Designing a minibinder against a TonB C-terminal domain

The surface this binder covers is a stretch of beta strands, bordered by loops and helices, on a TonB C-terminal domain-containing protein from Alphaproteobacteria. The binder has 76 residues and meets the target with a strand, a loop and two helices. Every structure and outcome here comes from a model's prediction, and none from an experiment.

Target: MLHLIAMAAAAVSSASTIQAAPAPALTRVEWVATPTGQDIANVYPPTAVAAGKSGAVLLDCKVATEGSLEACQVEIEDPVGLEFGLAALELAPLFKMAAKAPDGSDVAGRTIRIPIMFQIVTTGD

Starting binder: SKKDYSLPKGIAGFDEGEMEIAQEIYDVLYGNEDLEPEEKLRRLEEIYERTPEDSEALREFLEVQMKKLEAIIAAQ

Predicted structure:
């Protein structure tokens, strides 16, 4: 009967689907937290490590009211096929920005494009 | 050169300056402009000159990308 369960599912869907914010994307923010080198090492794709490959990802994320990221999408993944995009999505929860941008405007509900670079250095060219 | 990296590194700090530099690098590499490889290289070299020396991850990423472009140019 009753079941409150359906309501919870609907709410989640509504919150996560807003992709086109009316405000312009953020280009400057004040970070409260970002991934550490160890966090990146923990998510680095094992197949990319075995291949000795570095990677570049661009995430496009919405900013929640508390300054965290949500609804992140992988806009660029280079190279493809080594799971760098999935690895970058695992880092997304570790980002948090101040509720106001340096210009004093609110960050919540806006979008941000975040470059994430995976670097592995090997001997030689 | 000494290559004793403990495994993968991230962009340290992602401060406002480093974020803007990283976005500029990505605009050169992945933007919608049809830049010739030589122009991409020139722009990355300018970014490299402006990138602080203590932003090691950004500088290393730029060096990798510039070497790839140099190889493309040499192969023409």
């Amino acid at each position: 009967m009753l079941h409150l369960i359906a309501m919870a599912a609907a709410a989640v869907s509504s919150a996560s689907t807003i992709q086109a914010a009316p405000a312009p994307a953020l280009t400057r923010v004040e970070w409260v937290a970002t991934p550490t080198g160890q966090d990146i090492a923990n998510v680095y794709p094992p197949t990319a490590v075995a291949a000795g490959k570095s990677g570049a990802v661009l995430l496009d994320c919405k900013v929640a009211t508390e300054g965290s990221l949500e609804a992140c999408q992988v806009e660029i993944e280079d190279p493809v096929g080594l799971e760098f995009g999935l690895a970058a999505l695992e880092l997304a929860p570790l980002f948090k920005m101040a509720a106001k941008a340096p210009d004093g405007s609110d960050v919540a509900g806006r979008t941000i494009r975040i470059p994430i670079m995976f670097q592995i250095v090997t001997t030689g060219d | 050169s000494k290559k004793d990296y403990s495994l993968p590194k991230g962009i340290a700090g992602f401060d406002e300056g480093e974020m803007e530099i990283a976005q500029e690098i990505y605009d050169v590499l992945y933007g919608n402009e049809d830049l010739e490889p030589e122009e991409k290289l020139r722009r990355l070299e300018e970014i490299y000159e402006r990138t602080p020396e203590d932003s090691e991850a950004l500088r290393e990423f730029l060096e990798v990308q510039m070497k790839k472009l140099e190889a493309i140019i040499a192969a023409q």

Each design makes edits to the incumbent, the best binder so far.

1. Problem: What is the effect of Y26F on predicted binding? Solution: Negative, so the starting binder stays. In the binder's first helix, Y26 rests against target A56, V57, L58, P115 and M117 and hydrogen-bonds to the backbone of V57 and I116. Phenylalanine keeps the packing but lacks the hydroxyl, so the lost bonds probably explain the decline.

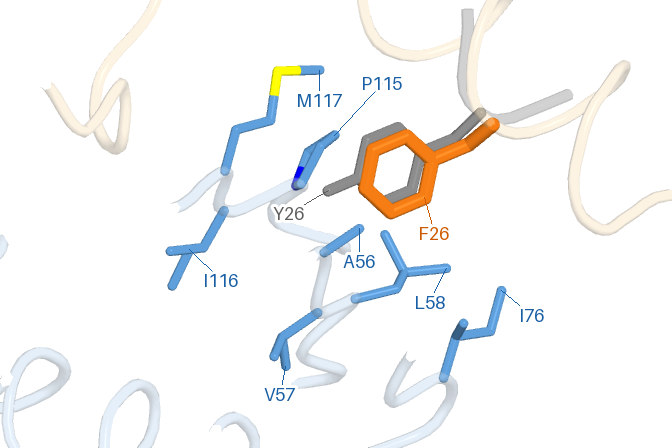
Y26F beside target V57, P115, I116 and M117, with the old side chain gray, the new one orange and target residues blue. The close-ups each come from a single predicted structure, whose polar contacts are dashed; the text follows the consensus of the predictions, so the two can differ.

2. Problem: Does L58W improve recognition of the target? Solution: No, predicted recognition worsens greatly. Binder L58, in the third helix, lies against target M117. With tryptophan the binder cannot be placed reliably, perhaps because the large ring does not fit there.

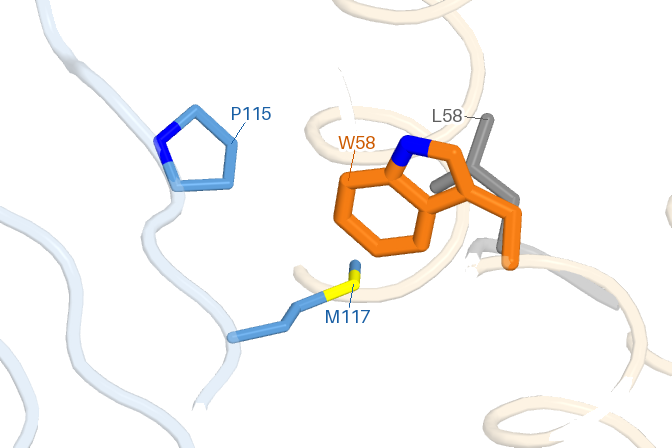
L58W, overlaid on the earlier pose, near target P115 and M117.

3. Problem: Does K3V/Y26V make the binder stick better? Solution: No, modelled binding is far worse. K3, on the binder's strand, touches target T123 in the incumbent, but the variant yields no dependable complex. Valine has neither the reach nor the hydroxyl of Y26, a likely cause, though K3V may contribute.

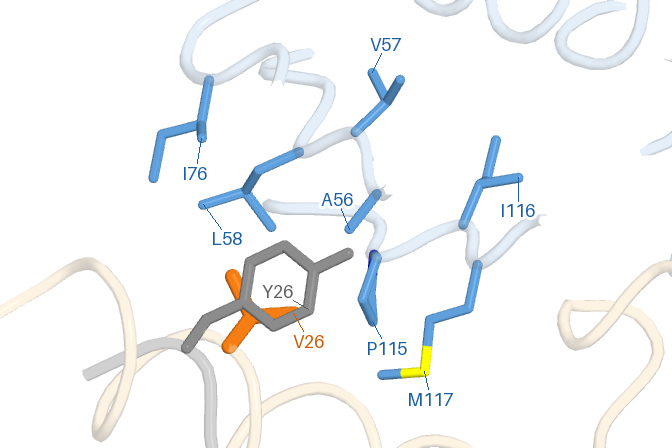
Y26V among target A56, V57, P115 and M117.

4. Problem: Does I25Q/F61V improve or worsen predicted binding? Solution: It worsens it sharply. In the incumbent, first-helix I25 only grazes target M117, while third-helix F61 covers target A56 and M117 and bonds through its backbone to Q119. The variant's placement is uncertain. Both edits remove nonpolar bulk, which may undermine the interface or the binder's own core.

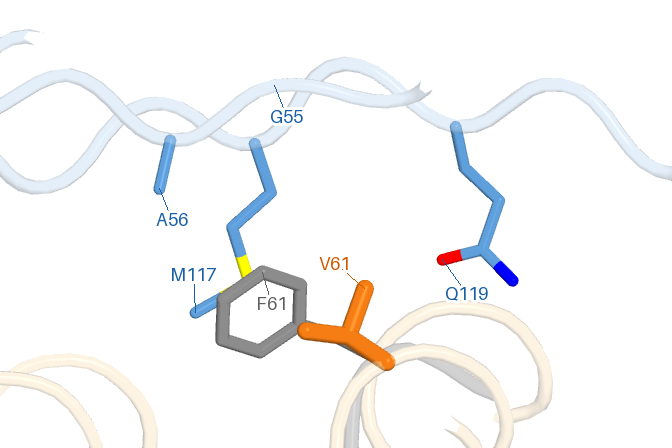
F61V, overlaid on the earlier pose, near target A56, M117 and Q119.

5. Problem: How does E20Q/Y26L affect binding? Solution: The predicted effect is strongly negative. E20, in the first helix, merely brushes target R28, so suspicion falls on leucine's inability to replace the tyrosine ring and its hydrogen bonds. With paired edits and no trustworthy bound structure, that remains an inference.

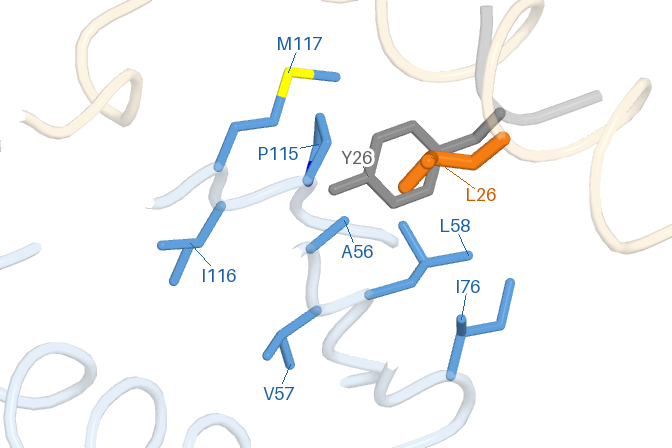
Y26L beside target V57, L58, P115 and I116.

6. Problem: Does I11K confer better recognition? Solution: Yes, predicted recognition improves greatly, and this design becomes the incumbent. On the binder's strand, I11 leans on target M117, whereas K11 makes a backbone-to-backbone hydrogen bond with it. Binder Y5 also gains a backbone bond to target T123, and binder K9 now packs against target Q119. The strands seem to pair more fully, although the contacts do not show why lysine encourages this.

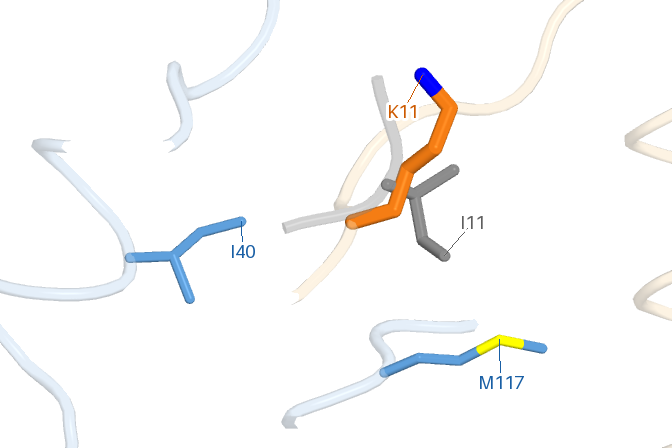
I11K near target I40 and M117.

7. Problem: Does A12S help the binder hold on? Solution: No, computed binding is much weaker. In the binder's loop, A12 nestles against target P35, I40 and I116. Serine keeps I116, touches F95 and bonds to the P115 backbone, but gives up P35 and I40. This nonpolar recess apparently suits a methyl group better than a hydroxyl, even one that finds a partner.

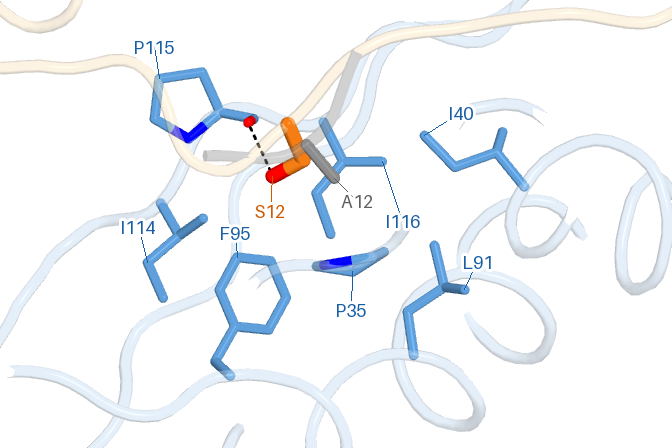
A12S among target P35, I40, F95, P115 and I116.

8. Problem: Does Y5Q/K11I strengthen or weaken binding? Solution: It is predicted to weaken it greatly. Binder Y5 packs against target T123 and forms backbone hydrogen bonds with it, while Q5 holds no lasting contact. The restored I11 touches target M117 and retains the backbone bond, so that bond does not require lysine. Losing the tyrosine, reversing the earlier edit, or both could be responsible.

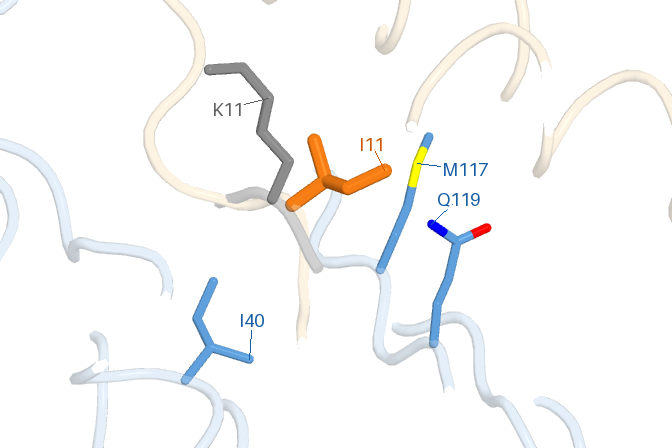
K11I near target I40, M117 and Q119.

9. Problem: What effect does L7E/P8L have on modelled binding? Solution: A positive one, and both edits join I11K in the incumbent. Strand position 7 keeps its backbone pairing with target V121. L8 retains proline's contacts with target A41, Y44 and V49 and adds I120, although binder Y5 loses one bond to target T123. Fuller coverage of this hydrophobic patch is a plausible reason, but neither edit is tested alone.

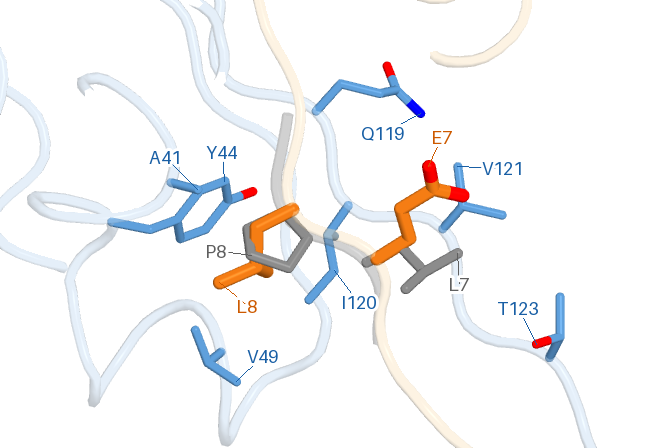
L7E/P8L with target A41, Y44, V49, I120 and V121.

10. Problem: Is the target recognized better after E7Q/Y26K? Solution: No, predicted recognition is far worse, and no convincing complex emerges. Binder E7 pairs with target V121 through its backbone, as glutamine could too. The likelier cause is lysine, which brings a charge to the largely nonpolar site of the Y26 ring.

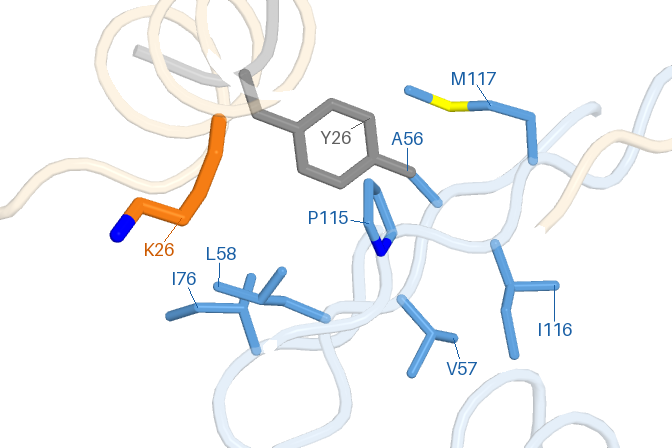
Y26K among target A56, V57, L58 and M117.

11. Problem: Does F14Q make the binder grip more tightly? Solution: No, expected binding falls steeply. Both residues at this loop position make a backbone hydrogen bond to target W31 and touch P115, but only phenylalanine reaches M117. The binder's strand also shifts: D4 replaces Y5 in pairing with target T123, and Y5 meets target V49 and I120. The lost aromatic packing probably matters, and the shift may too.

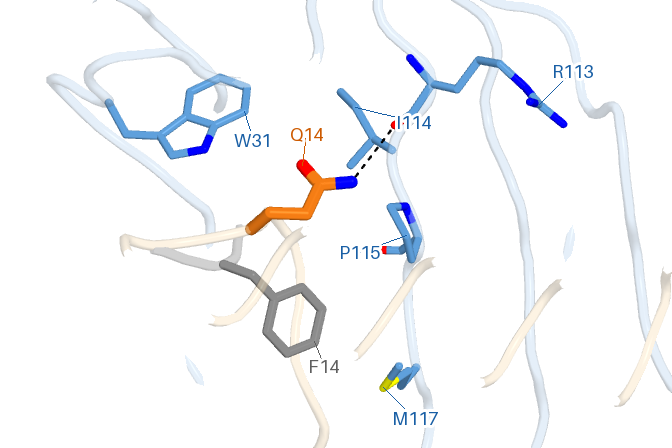
F14Q near target W31, P115 and M117.

12. Problem: Does M19F improve or worsen binding? Solution: Neither; the prediction is about neutral, and the incumbent stays. First-helix M19 touches target P115. Phenylalanine adds target T27 and I112, and binder Y5 regains a bond to target T123, yet the extra contacts bring no clear benefit.

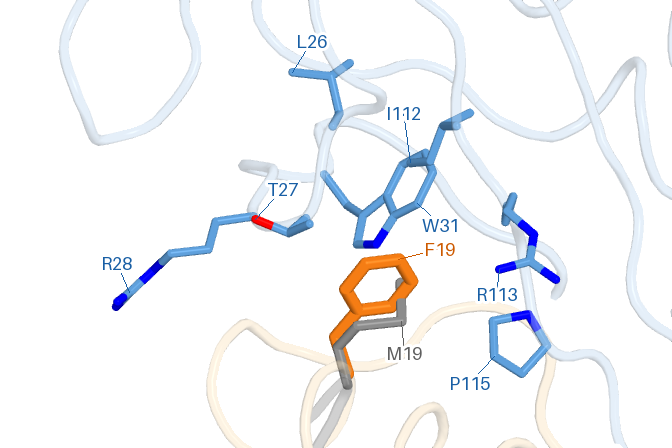
M19F beside target T27, I112 and P115.

13. Problem: What does L58I do to predicted binding? Solution: Very little, so the binder keeps L58. Isoleucine has only glancing contact with target M117, while binder F61 gains packing against target Q119 and binder Y5 a bond to target T123. These changes may offset one another. The position seems to accept a residue of leucine's size more readily than tryptophan.

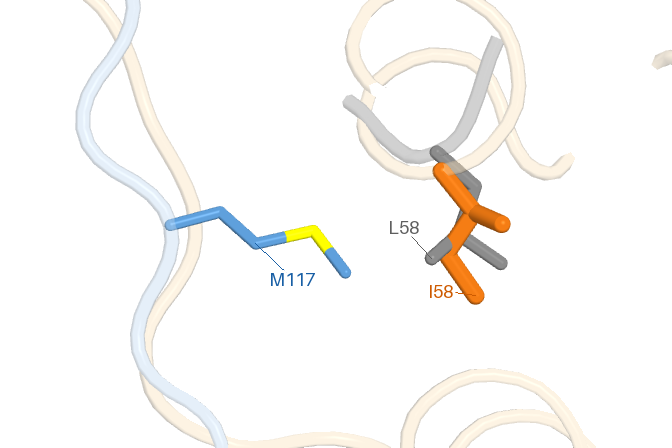
L58I next to target M117.

14. Problem: Does D4N improve recognition? Solution: No, modelled recognition is essentially unaffected, and the edit is not kept. Near the start of the binder's strand, D4 skims target T123, and N4 skims T123, G124 and D125. With such light contact, removing the charge appears to matter little.

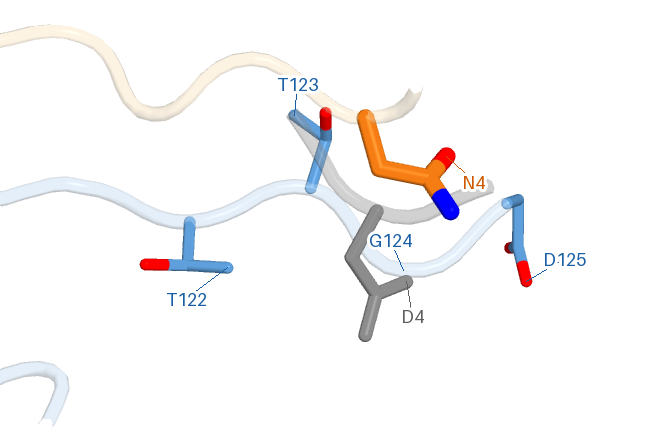
D4N near target T123, G124 and D125.

15. Problem: Does S6G/Y26F make the binder stick better? Solution: No, predicted binding is worse. On the strand, S6 packs against target I120 and hydrogen-bonds to T122, whereas glycine scarcely reaches V121 and T122. F26 again lacks the bonds to target V57 and I116, and binder Y5 loses its pairing with target T123. New contacts, including a salt bridge from binder D27 to target R113, evidently do not compensate. Y26F is harmful alone, so the share due to S6G is unclear.

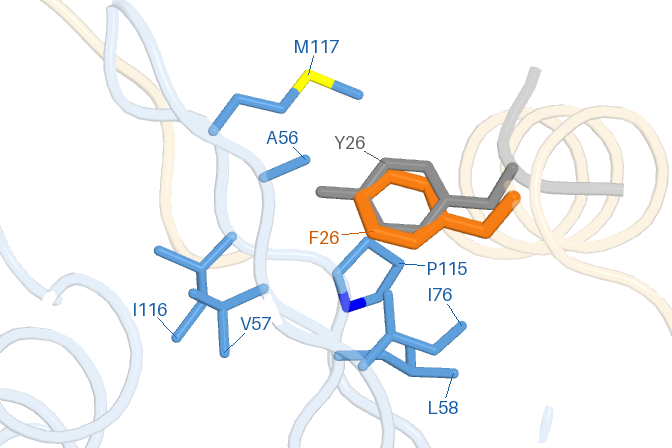
Y26F with target V57, P115, I116 and M117.

16. Problem: Does K3Y/A12E help or harm binding? Solution: It is predicted to harm it severely, leaving no reliable bound arrangement. Binder K3 makes only faint contact with the target's last residues, whereas binder A12 sits against target P35, I40 and I116. A larger, charged residue in that recess is the likelier cause, consistent with the serine result, though A12E is not tested alone.

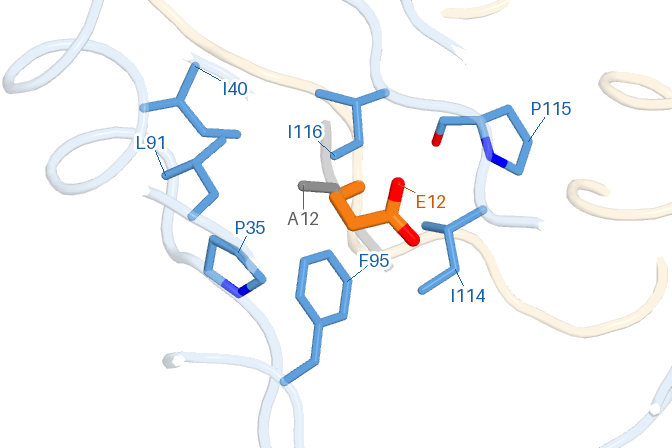
A12E among target P35, I40 and I116.

The best design overall is design 9, which carries L7E/P8L/I11K. It is predicted to bind far better than the starting binder, and its interface is modelled with confidence.

Final binder: SKKDYSELKGKAGFDEGEMEIAQEIYDVLYGNEDLEPEEKLRRLEEIYERTPEDSEALREFLEVQMKKLEAIIAAQ

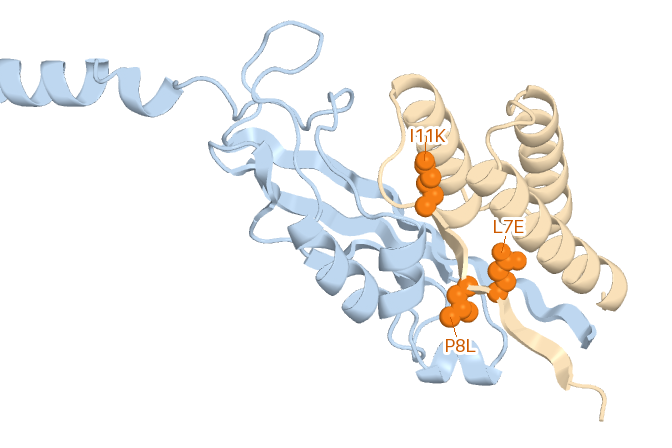
The final complex, with the target pale blue, the binder pale orange and the L7E/P8L/I11K side chains as orange spheres.

The predictions favor a binder strand whose positions 5, 7, 9 and 11 pair by their backbones with target T123, V121, Q119 and M117. Lysine is preferred to isoleucine at 11. Tyrosine at 5, serine at 6, glutamate at 7 and leucine at 8, the last facing target A41, Y44, V49 and I120, are supported only by paired edits.

Beyond the strand, the predictions favor tyrosine at binder position 26, with its ring on the patch around target A56, P115 and M117 and its hydroxyl bonded to the target backbone. They also favor a small nonpolar residue at 12, phenylalanine at 14, leucine or isoleucine at 58, and probably phenylalanine at 61. Positions 4 and 19 tolerate the edits tried without gaining from them. The changes to avoid are replacing Y26, putting polar side chains at 12 or 14, and adding a bulky ring at 58.